# Reading a Two-Helix Binder Against IFT81

## The surface being covered

The surface in question is a greasy strip running along the helices of the target, with positively charged side chains at its edges and an aromatic ring on a nearby loop. The target is intraflagellar transport protein 81 homolog from Strongyloidea, a group of roundworms; the protein belongs to the machinery that moves cargo along cilia. The binder is a 70-residue minibinder: two helices joined by a loop.

Target sequence: MSLDSLNFIIQNLNSPPFNCNTSLIAFDLWSPTTLLQQLSDVISWITQTDNVDVTKETPDETALRLLYYLKILKFNPPTDIDDLEEWRSGLVEGAKRSVYPVLFYIFSNVEILKQRAYLAKYLVKVVPFCF

Starting binder sequence: SMSKKERQKILQPLIIPAELLIDMAEDKIKALEAKNAKKGSKRIERRIKAVKILKKIFQKILAILEKMYN

Computed backbone of the complex, before any changes:
Amino acid sequence: MSLDSLNFIIQNLNSPPFNCNTSLIAFDLWSPTTLLQQLSDVISWITQTDNVDVTKETPDETALRLLYYLKILKFNPPTDIDDLEEWRSGLVEGAKRSVYPVLFYIFSNVEILKQRAYLAKYLVKVVPFCF
Amino acid sequence: SMSKKERQKILQPLIIPAELLIDMAEDKIKALEAKNAKKGSKRIERRIKAVKILKKIFQKILAILEKMYN
């Protein structure tokens, strides 16, 4: 990931509502758990859902929840099966290689993703009665 | 005449629900097919057919919207 992309992520994390007050050096030193929690909070923010404490979930629960929302947000994971499994493993471990691309995607598309998440929330409540 | 950006702004709120409805229909079909594999039922088979028809309708709508979007 380029330095410009990292600066963009940090700028957004330092803005409301997150106000992380971090820097390139400080952000690079975040623990995997801290980074995973921040990704979960960003996903909760864009989807307008309650924050979830990732330390109180199993890795399988975290994976299921995050992947559900990433499908709604149209994030495109790696297509190769070996790369996909490594990406999924990295996601629940809080690995930079998996988390940073997701953060960049979300912050690059805030307005459309908010609209998408709002519409998905409405459709999930209404459409099951039609199927 | 309407610019490409203006057209895309109008069409995006229509494209998103169409995509989401296709995804929900796919999920429903998979759930019904799993249920039918455990215990075959003509009622479940009819429901699978109905949801597949709805999915095809949403796909046709999406194709038209995407053509107008681009």
């Amino acid at each position: 990931m380029s330095l410009d992309s990292l600066n963009f992520i940090i700028q957004n994390l330092n803005s409301p509502p997150f106000n992380c007050n971090t820097s390139l050096i400080a952000f690079d030193l975040w623990s995997p758990t801290t980074l995973l929690q921040q990704l979960s909070d960003v996903i909760s923010w864009i989807t307008q859902t309650d924050n979830v404490d990732v330390t109180k979930e199993t890795p399988d629960e975290t994976a299921l929840r995050l992947l559900y929302y990433l499908k709604i947000l149209k994030f495109n994971p790696p297509t190769d099966i070996d790369d996909l499994e490594e990406w999924r493993s990295g996601l629940v471990e809080g690995a930079k290689r998996s988390v940073y691309p997701v953060l960049f995607y979300i912050f690059s598309n805030v307005e459309i993703l908010k609209q998408r998440a709002y519409l998905a929330k409405y459709l999930v409540k209404v459409v099951p009665f039609c199927f | 005449s309407m610019s490409k950006k203006e057209r895309q702004k109008i069409l995006q709120p229509l494209i998103i629900p169409a995509e989401l409805l296709i995804d929900m229909a796919e999920d429903k079909i998979k759930a019904l097919e799993a249920k039918n594999a455990k215990k075959g039922s003509k009622r479940i088979e009819r429901r699978i057919k109905a949801v597949k028809i709805l999915k095809k309708i949403f796909q046709k709508i999406l194709a038209i919207l995407e053509k107008m979007y681009n």

On the target, Leu119, Ala120, Leu123, Val124 and Val127 form the greasy strip, with Ile72 and Ile112 close by. Lys71, Lys74 and Arg116 supply the positive charge, and Phe131 is the loop aromatic. Structures and outcomes here are all computed: each verdict rests on a prediction model's view of the interface, not on a laboratory assay. Whether any of these designs really binds is unknown.

The starting design has no trustworthy predicted placement on the target, so it offers no contacts to read.

## The first helix and the greasy strip

The first variant carries P17I and L21I, both in the binder's first helix. It scores far above the start and becomes the working design. A credible pose now appears, with Ile17 against target Leu119 and Leu123, and Ile21 lightly touching Leu123 and Phe131. Proline fits poorly inside a helix, so its removal may help, but the two mutations arrive together and neither can claim the gain.

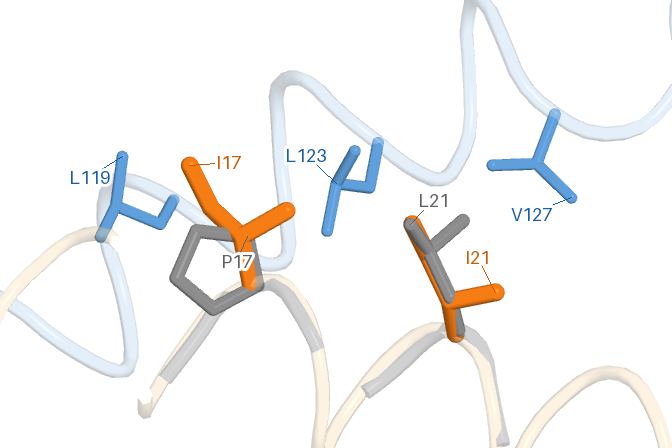
P17I and L21I, with the old side chains in gray, the new ones in orange and target residues Leu119, Leu123 and Val127 in blue. Throughout, dashed lines are the polar contacts of just the one model drawn; some don't hold up in repeat predictions, and the text doesn't count them.

Next come E19Q and D27S, also in the first helix. This variant is a poorer predicted binder, and the working design stands. Glu19 forms salt bridges with target Lys74 and Arg116, and Asp27 forms one with Lys71. Gln19 and Ser27 keep only hydrogen bonds, to Arg116 and Lys71. Asp23 picks up a salt bridge with Lys74, while Met24 loses Val124. The likely cost is negative charge facing a positive edge, though the pair cannot be separated.

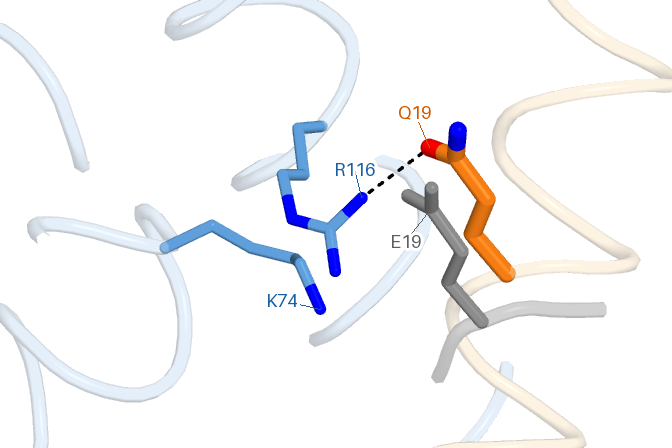
E19Q beside target residues Lys74 and Arg116.

Now four mutations at once: P13D, L20A and I21M in the first helix, R47V in the second. The variant scores far below the working design, which is kept, and the confident pose disappears. Before the change, Leu20 sits against target Leu119, Ala120 and Leu123, Pro13 and Ile21 make light contacts, and Arg47 hydrogen-bonds to the backbone of Phe131. Shrinking Leu20 probably gives up greasy contact, but the blame stays shared among all four.

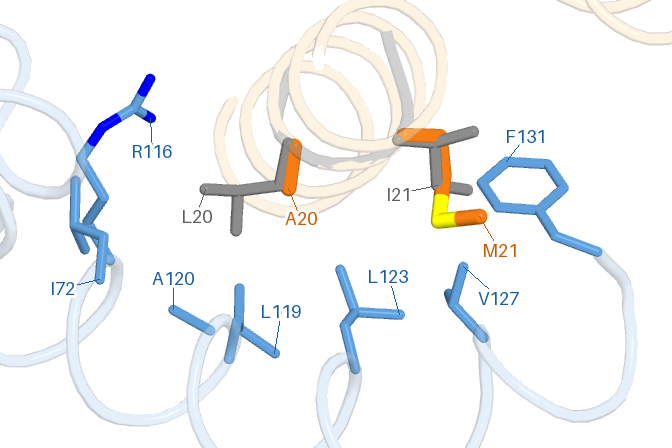
L20A and I21M, laid onto the earlier design's pose, near target residues Ile72, Arg116, Leu119, Ala120, Leu123, Val127 and Phe131.

## The charged edge and the loop aromatic

Here the mutations are E19K in the first helix and L54I in the second. Predicted affinity falls sharply, and the working design carries on unchanged. Glu19 has its two salt bridges to lose, and Leu54 rests on target Phe131; the variant has no reliable pose to show what replaces them. Lys19 would bring positive charge towards Lys74 and Arg116, a plausible source of repulsion. How much L54I adds is unknown.

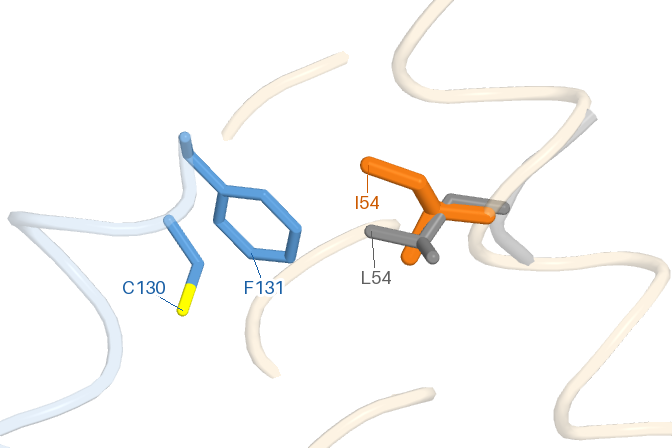
L54I, laid onto the earlier design's pose, near target residues Cys130 and Phe131.

A single mutation follows, D27Y, towards the end of the first helix. It is expected to reduce affinity, so Asp27 is retained. The salt bridge from Asp27 to target Lys71 goes, and Tyr27 finds no lasting contact of its own. An uncharged ring, it seems, does not replace a negative charge beside this lysine.

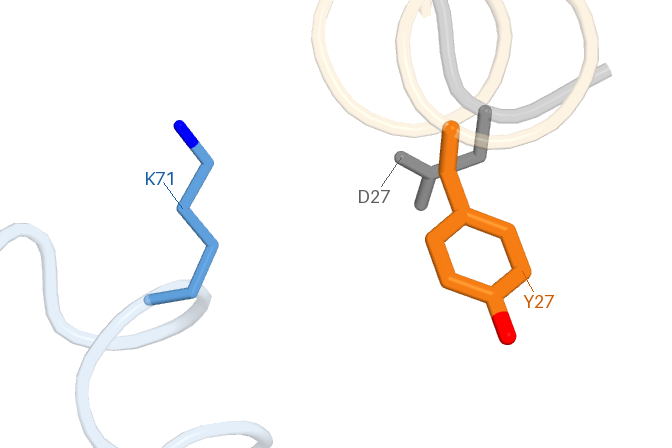
D27Y beside target residue Lys71.

Another single mutation, I16K, falls in the first helix. The variant scores far below the working design, and Ile16 stays. Ile16 nestles against target Gln115, Arg116 and Leu119; with Lys16 the model no longer commits to a placement. A charged side chain probably suits Leu119 badly, and Arg116 already brings positive charge.

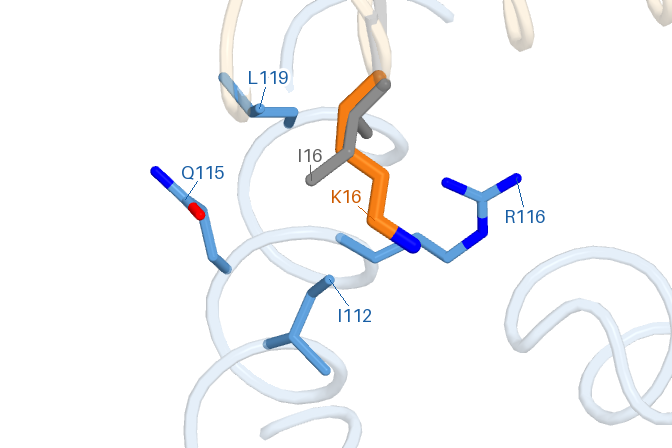
I16K, laid onto the earlier design's pose, near target residues Ile112, Gln115, Arg116 and Leu119.

The next variant combines A25V and D27I in the first helix with R47K and L54V in the second. It is a poorer predicted binder and is set aside. Val25 and Val54 both still rest on target Phe131, as Ala25 and Leu54 do. The visible losses lie elsewhere: Ile27 gives up the salt bridge and only grazes Lys71, while Lys47 lacks Arg47's hydrogen bond to the Phe131 backbone. Those lost polar contacts may explain the drop, without showing which matters more.

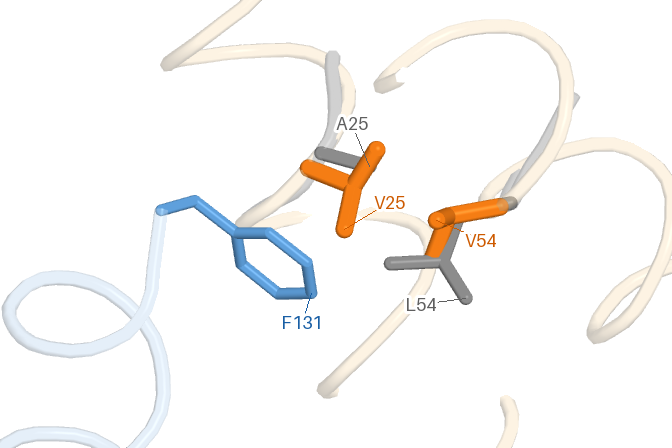
L54V and A25V beside target residue Phe131.

## Away from the contact face

F58L changes the second helix at a position with no lasting target contact. The variant scores above the working design and replaces it. Leu58 does not touch the target either, so the contacts leave this gain unexplained.

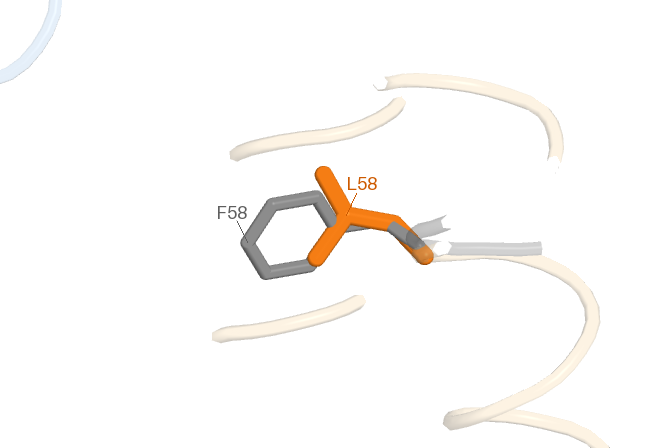
F58L, with no target residue close enough to be drawn.

G40P sits in the loop between the helices, again away from the target. On its own it scores about level with the working design, which therefore keeps Gly40. Neither residue makes a steady contact, in keeping with the flat result.

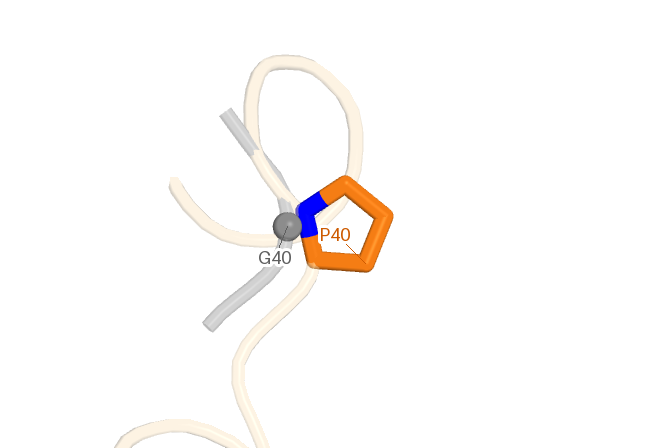
G40P, with no target residue close enough to be drawn.

## Back to the helical face

Four mutations come together: L20A, I21L and K28V in the first helix, V51A in the second. Predicted binding is much weaker, and the working design survives. In it, Leu20 covers target Arg116, Leu119, Ala120 and Leu123, Ile21 meets Leu123 and Val127, and Lys28 lies along Phe131; Val51 touches nothing steadily. The variant's pose is not dependable. Lost greasy bulk at position 20 is again a reasonable suspect, and again not an isolated one.

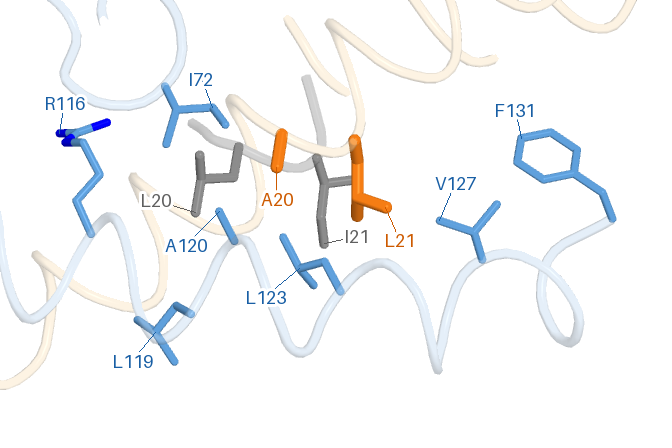
L20A and I21L near target residues Ile72, Arg116, Leu119, Ala120, Leu123, Val127 and Phe131.

The next set is Q8R and D23N in the first helix, G40P in the loop and V51L in the second helix. This variant is a better predicted binder, and all four mutations enter the working design. Asp23 only brushes target Arg116, whereas Asn23 settles against Lys71. Leu51 reaches Phe131, where Val51 has no steady contact, and unchanged Leu20 gains Ile72. Positions 8 and 40 stay clear of the target. The larger greasy side chain at 51 may contribute, but the gain belongs to the group.

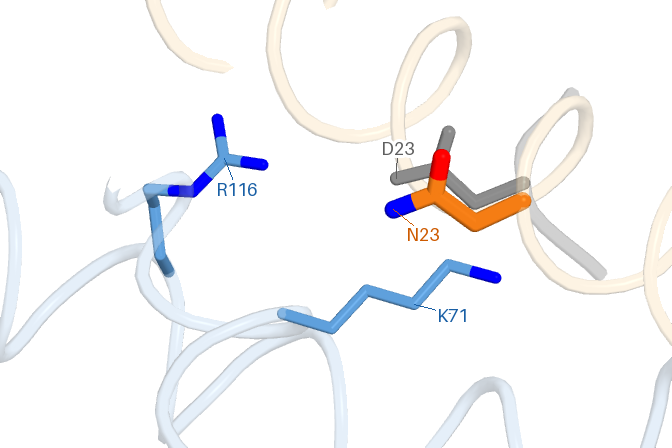
D23N near target residues Lys71 and Arg116.

L20M now tests one first-helix position alone. The variant scores far below the working design, so Leu20 remains. Met20 keeps target Ala120 and Leu123 and adds Arg116, but loses Ile72 and Leu119. Even a greasy replacement, then, appears to fit this spot poorly.

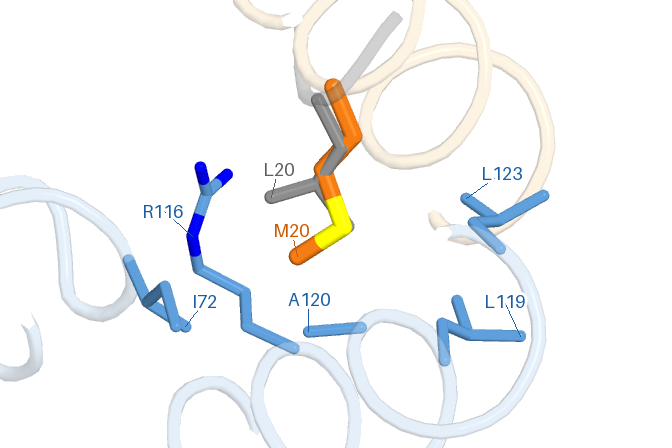
L20M near target residues Ile72, Arg116, Leu119, Ala120 and Leu123.

E19A, also alone, trims a first-helix side chain. A large loss of affinity is predicted, and Glu19 is kept. Both salt bridges, to target Lys74 and Arg116, vanish, leaving Ala19 a faint touch on Arg116; Leu20 also loses Ile72. Removing the negative charge is the likeliest cause.

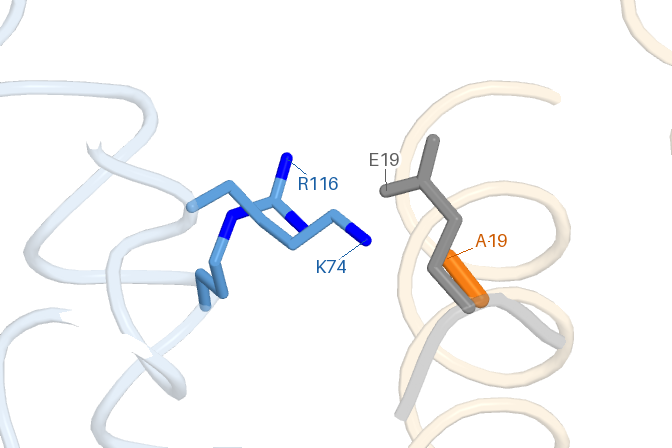
E19A beside target residues Lys74 and Arg116.

P13L, I16M, E19Q and M24E all fall in the first helix. Together they score far below the working design, which holds, and no dependable pose remains. At stake are Pro13's light touch on target Gln115 and Leu119, Ile16's contacts with Gln115, Arg116 and Leu119, Glu19's salt bridges, and Met24's cover over Leu123, Val124 and Val127. Glu24 would set a charge against that greasy trio, one likely problem among several.

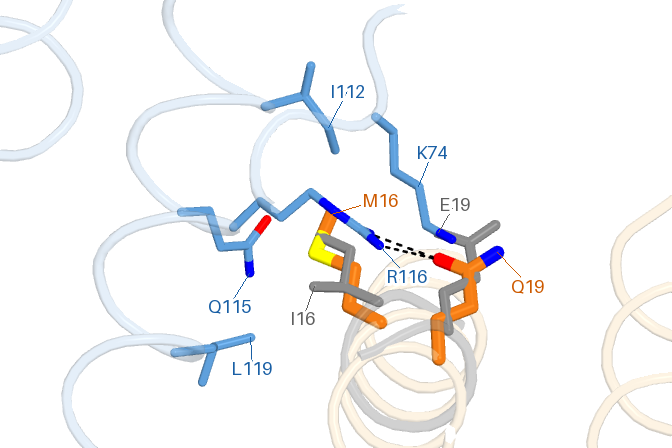
I16M and E19Q near target residues Lys74, Ile112, Gln115, Arg116 and Leu119.

P13H revisits the start of the contact face by itself. It is expected to reduce affinity, and Pro13 stays in place. Yet His13 makes the same light contacts with target Gln115 and Leu119, and Ile16 even gains Ile112. The contacts do not account for the decline.

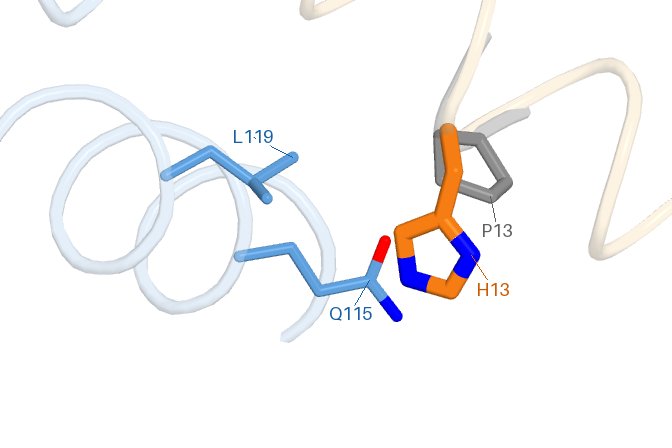
P13H beside target residues Gln115 and Leu119.

Then L20Y, M24Q and D27N in the first helix join L54R in the second. The variant ranks far below the working design and is dropped, its pose no longer credible. The working design has Leu20 and Met24 on the greasy strip, Asp27 bridged to target Lys71, and Leu54 on Phe131. Polar or charged groups at 24 and 54 probably suit those greasy contacts poorly, but no single mutation can be singled out.

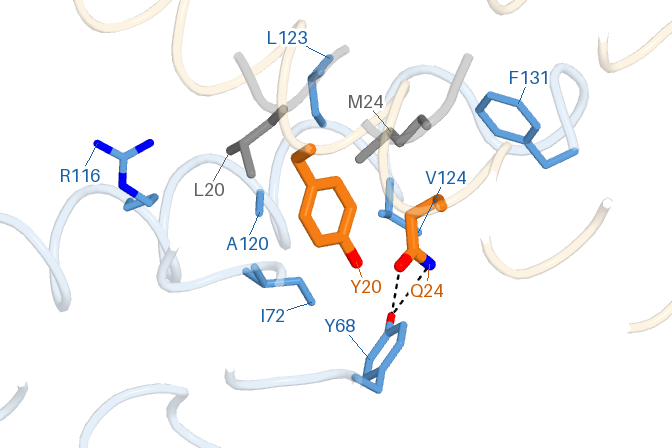
L20Y and M24Q near target residues Tyr68, Ile72, Arg116, Ala120, Leu123, Val124 and Phe131.

## What this target wants from a binder

The best design overall is the one that takes up Q8R, D23N, G40P and V51L, on top of P17I, L21I and F58L. It ranks far above the start, with a confident predicted interface.

Final binder sequence: SMSKKERRKILQPLIIIAELIINMAEDKIKALEAKNAKKPSKRIERRIKALKILKKILQKILAILEKMYN

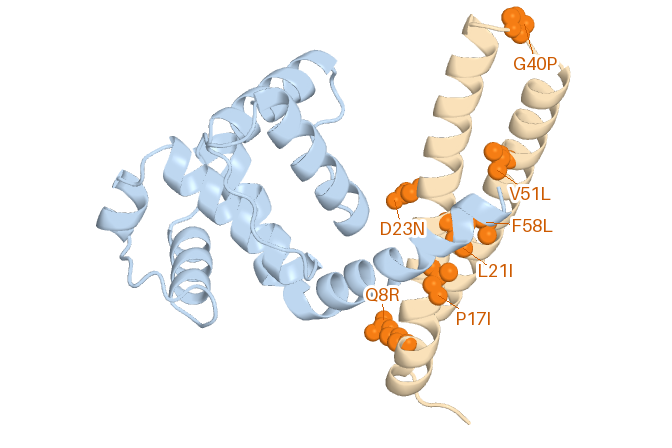
The whole final complex, with the target in pale blue, the binder in pale orange and the side chains that differ from the start as orange spheres.

The predictions favor a first helix that lays greasy side chains along the target's strip. Leu20 is the most exacting position: methionine alone costs a great deal, and alanine and tyrosine appear only in failing groups. Ile16 should stay greasy, since lysine alone is heavily penalized. Ile17 and Met24 also cover the strip, though their own shares are not isolated.

Around that strip, the target's positive edge calls for negative charge. Glu19 faces Lys74 and Arg116, and alanine there is costly by itself; Asp27 faces Lys71, and tyrosine there does worse. Glutamine at 19 and serine, isoleucine or asparagine at 27 appear only in losing combinations.

On the second helix, Leu51 and Leu54 give Phe131 greasy company while Arg47 holds its backbone, though none of the three is tested alone. Pro13 is best left as it is, for reasons the contacts do not show. And F58L is a reminder that a position away from the target can still shift the prediction.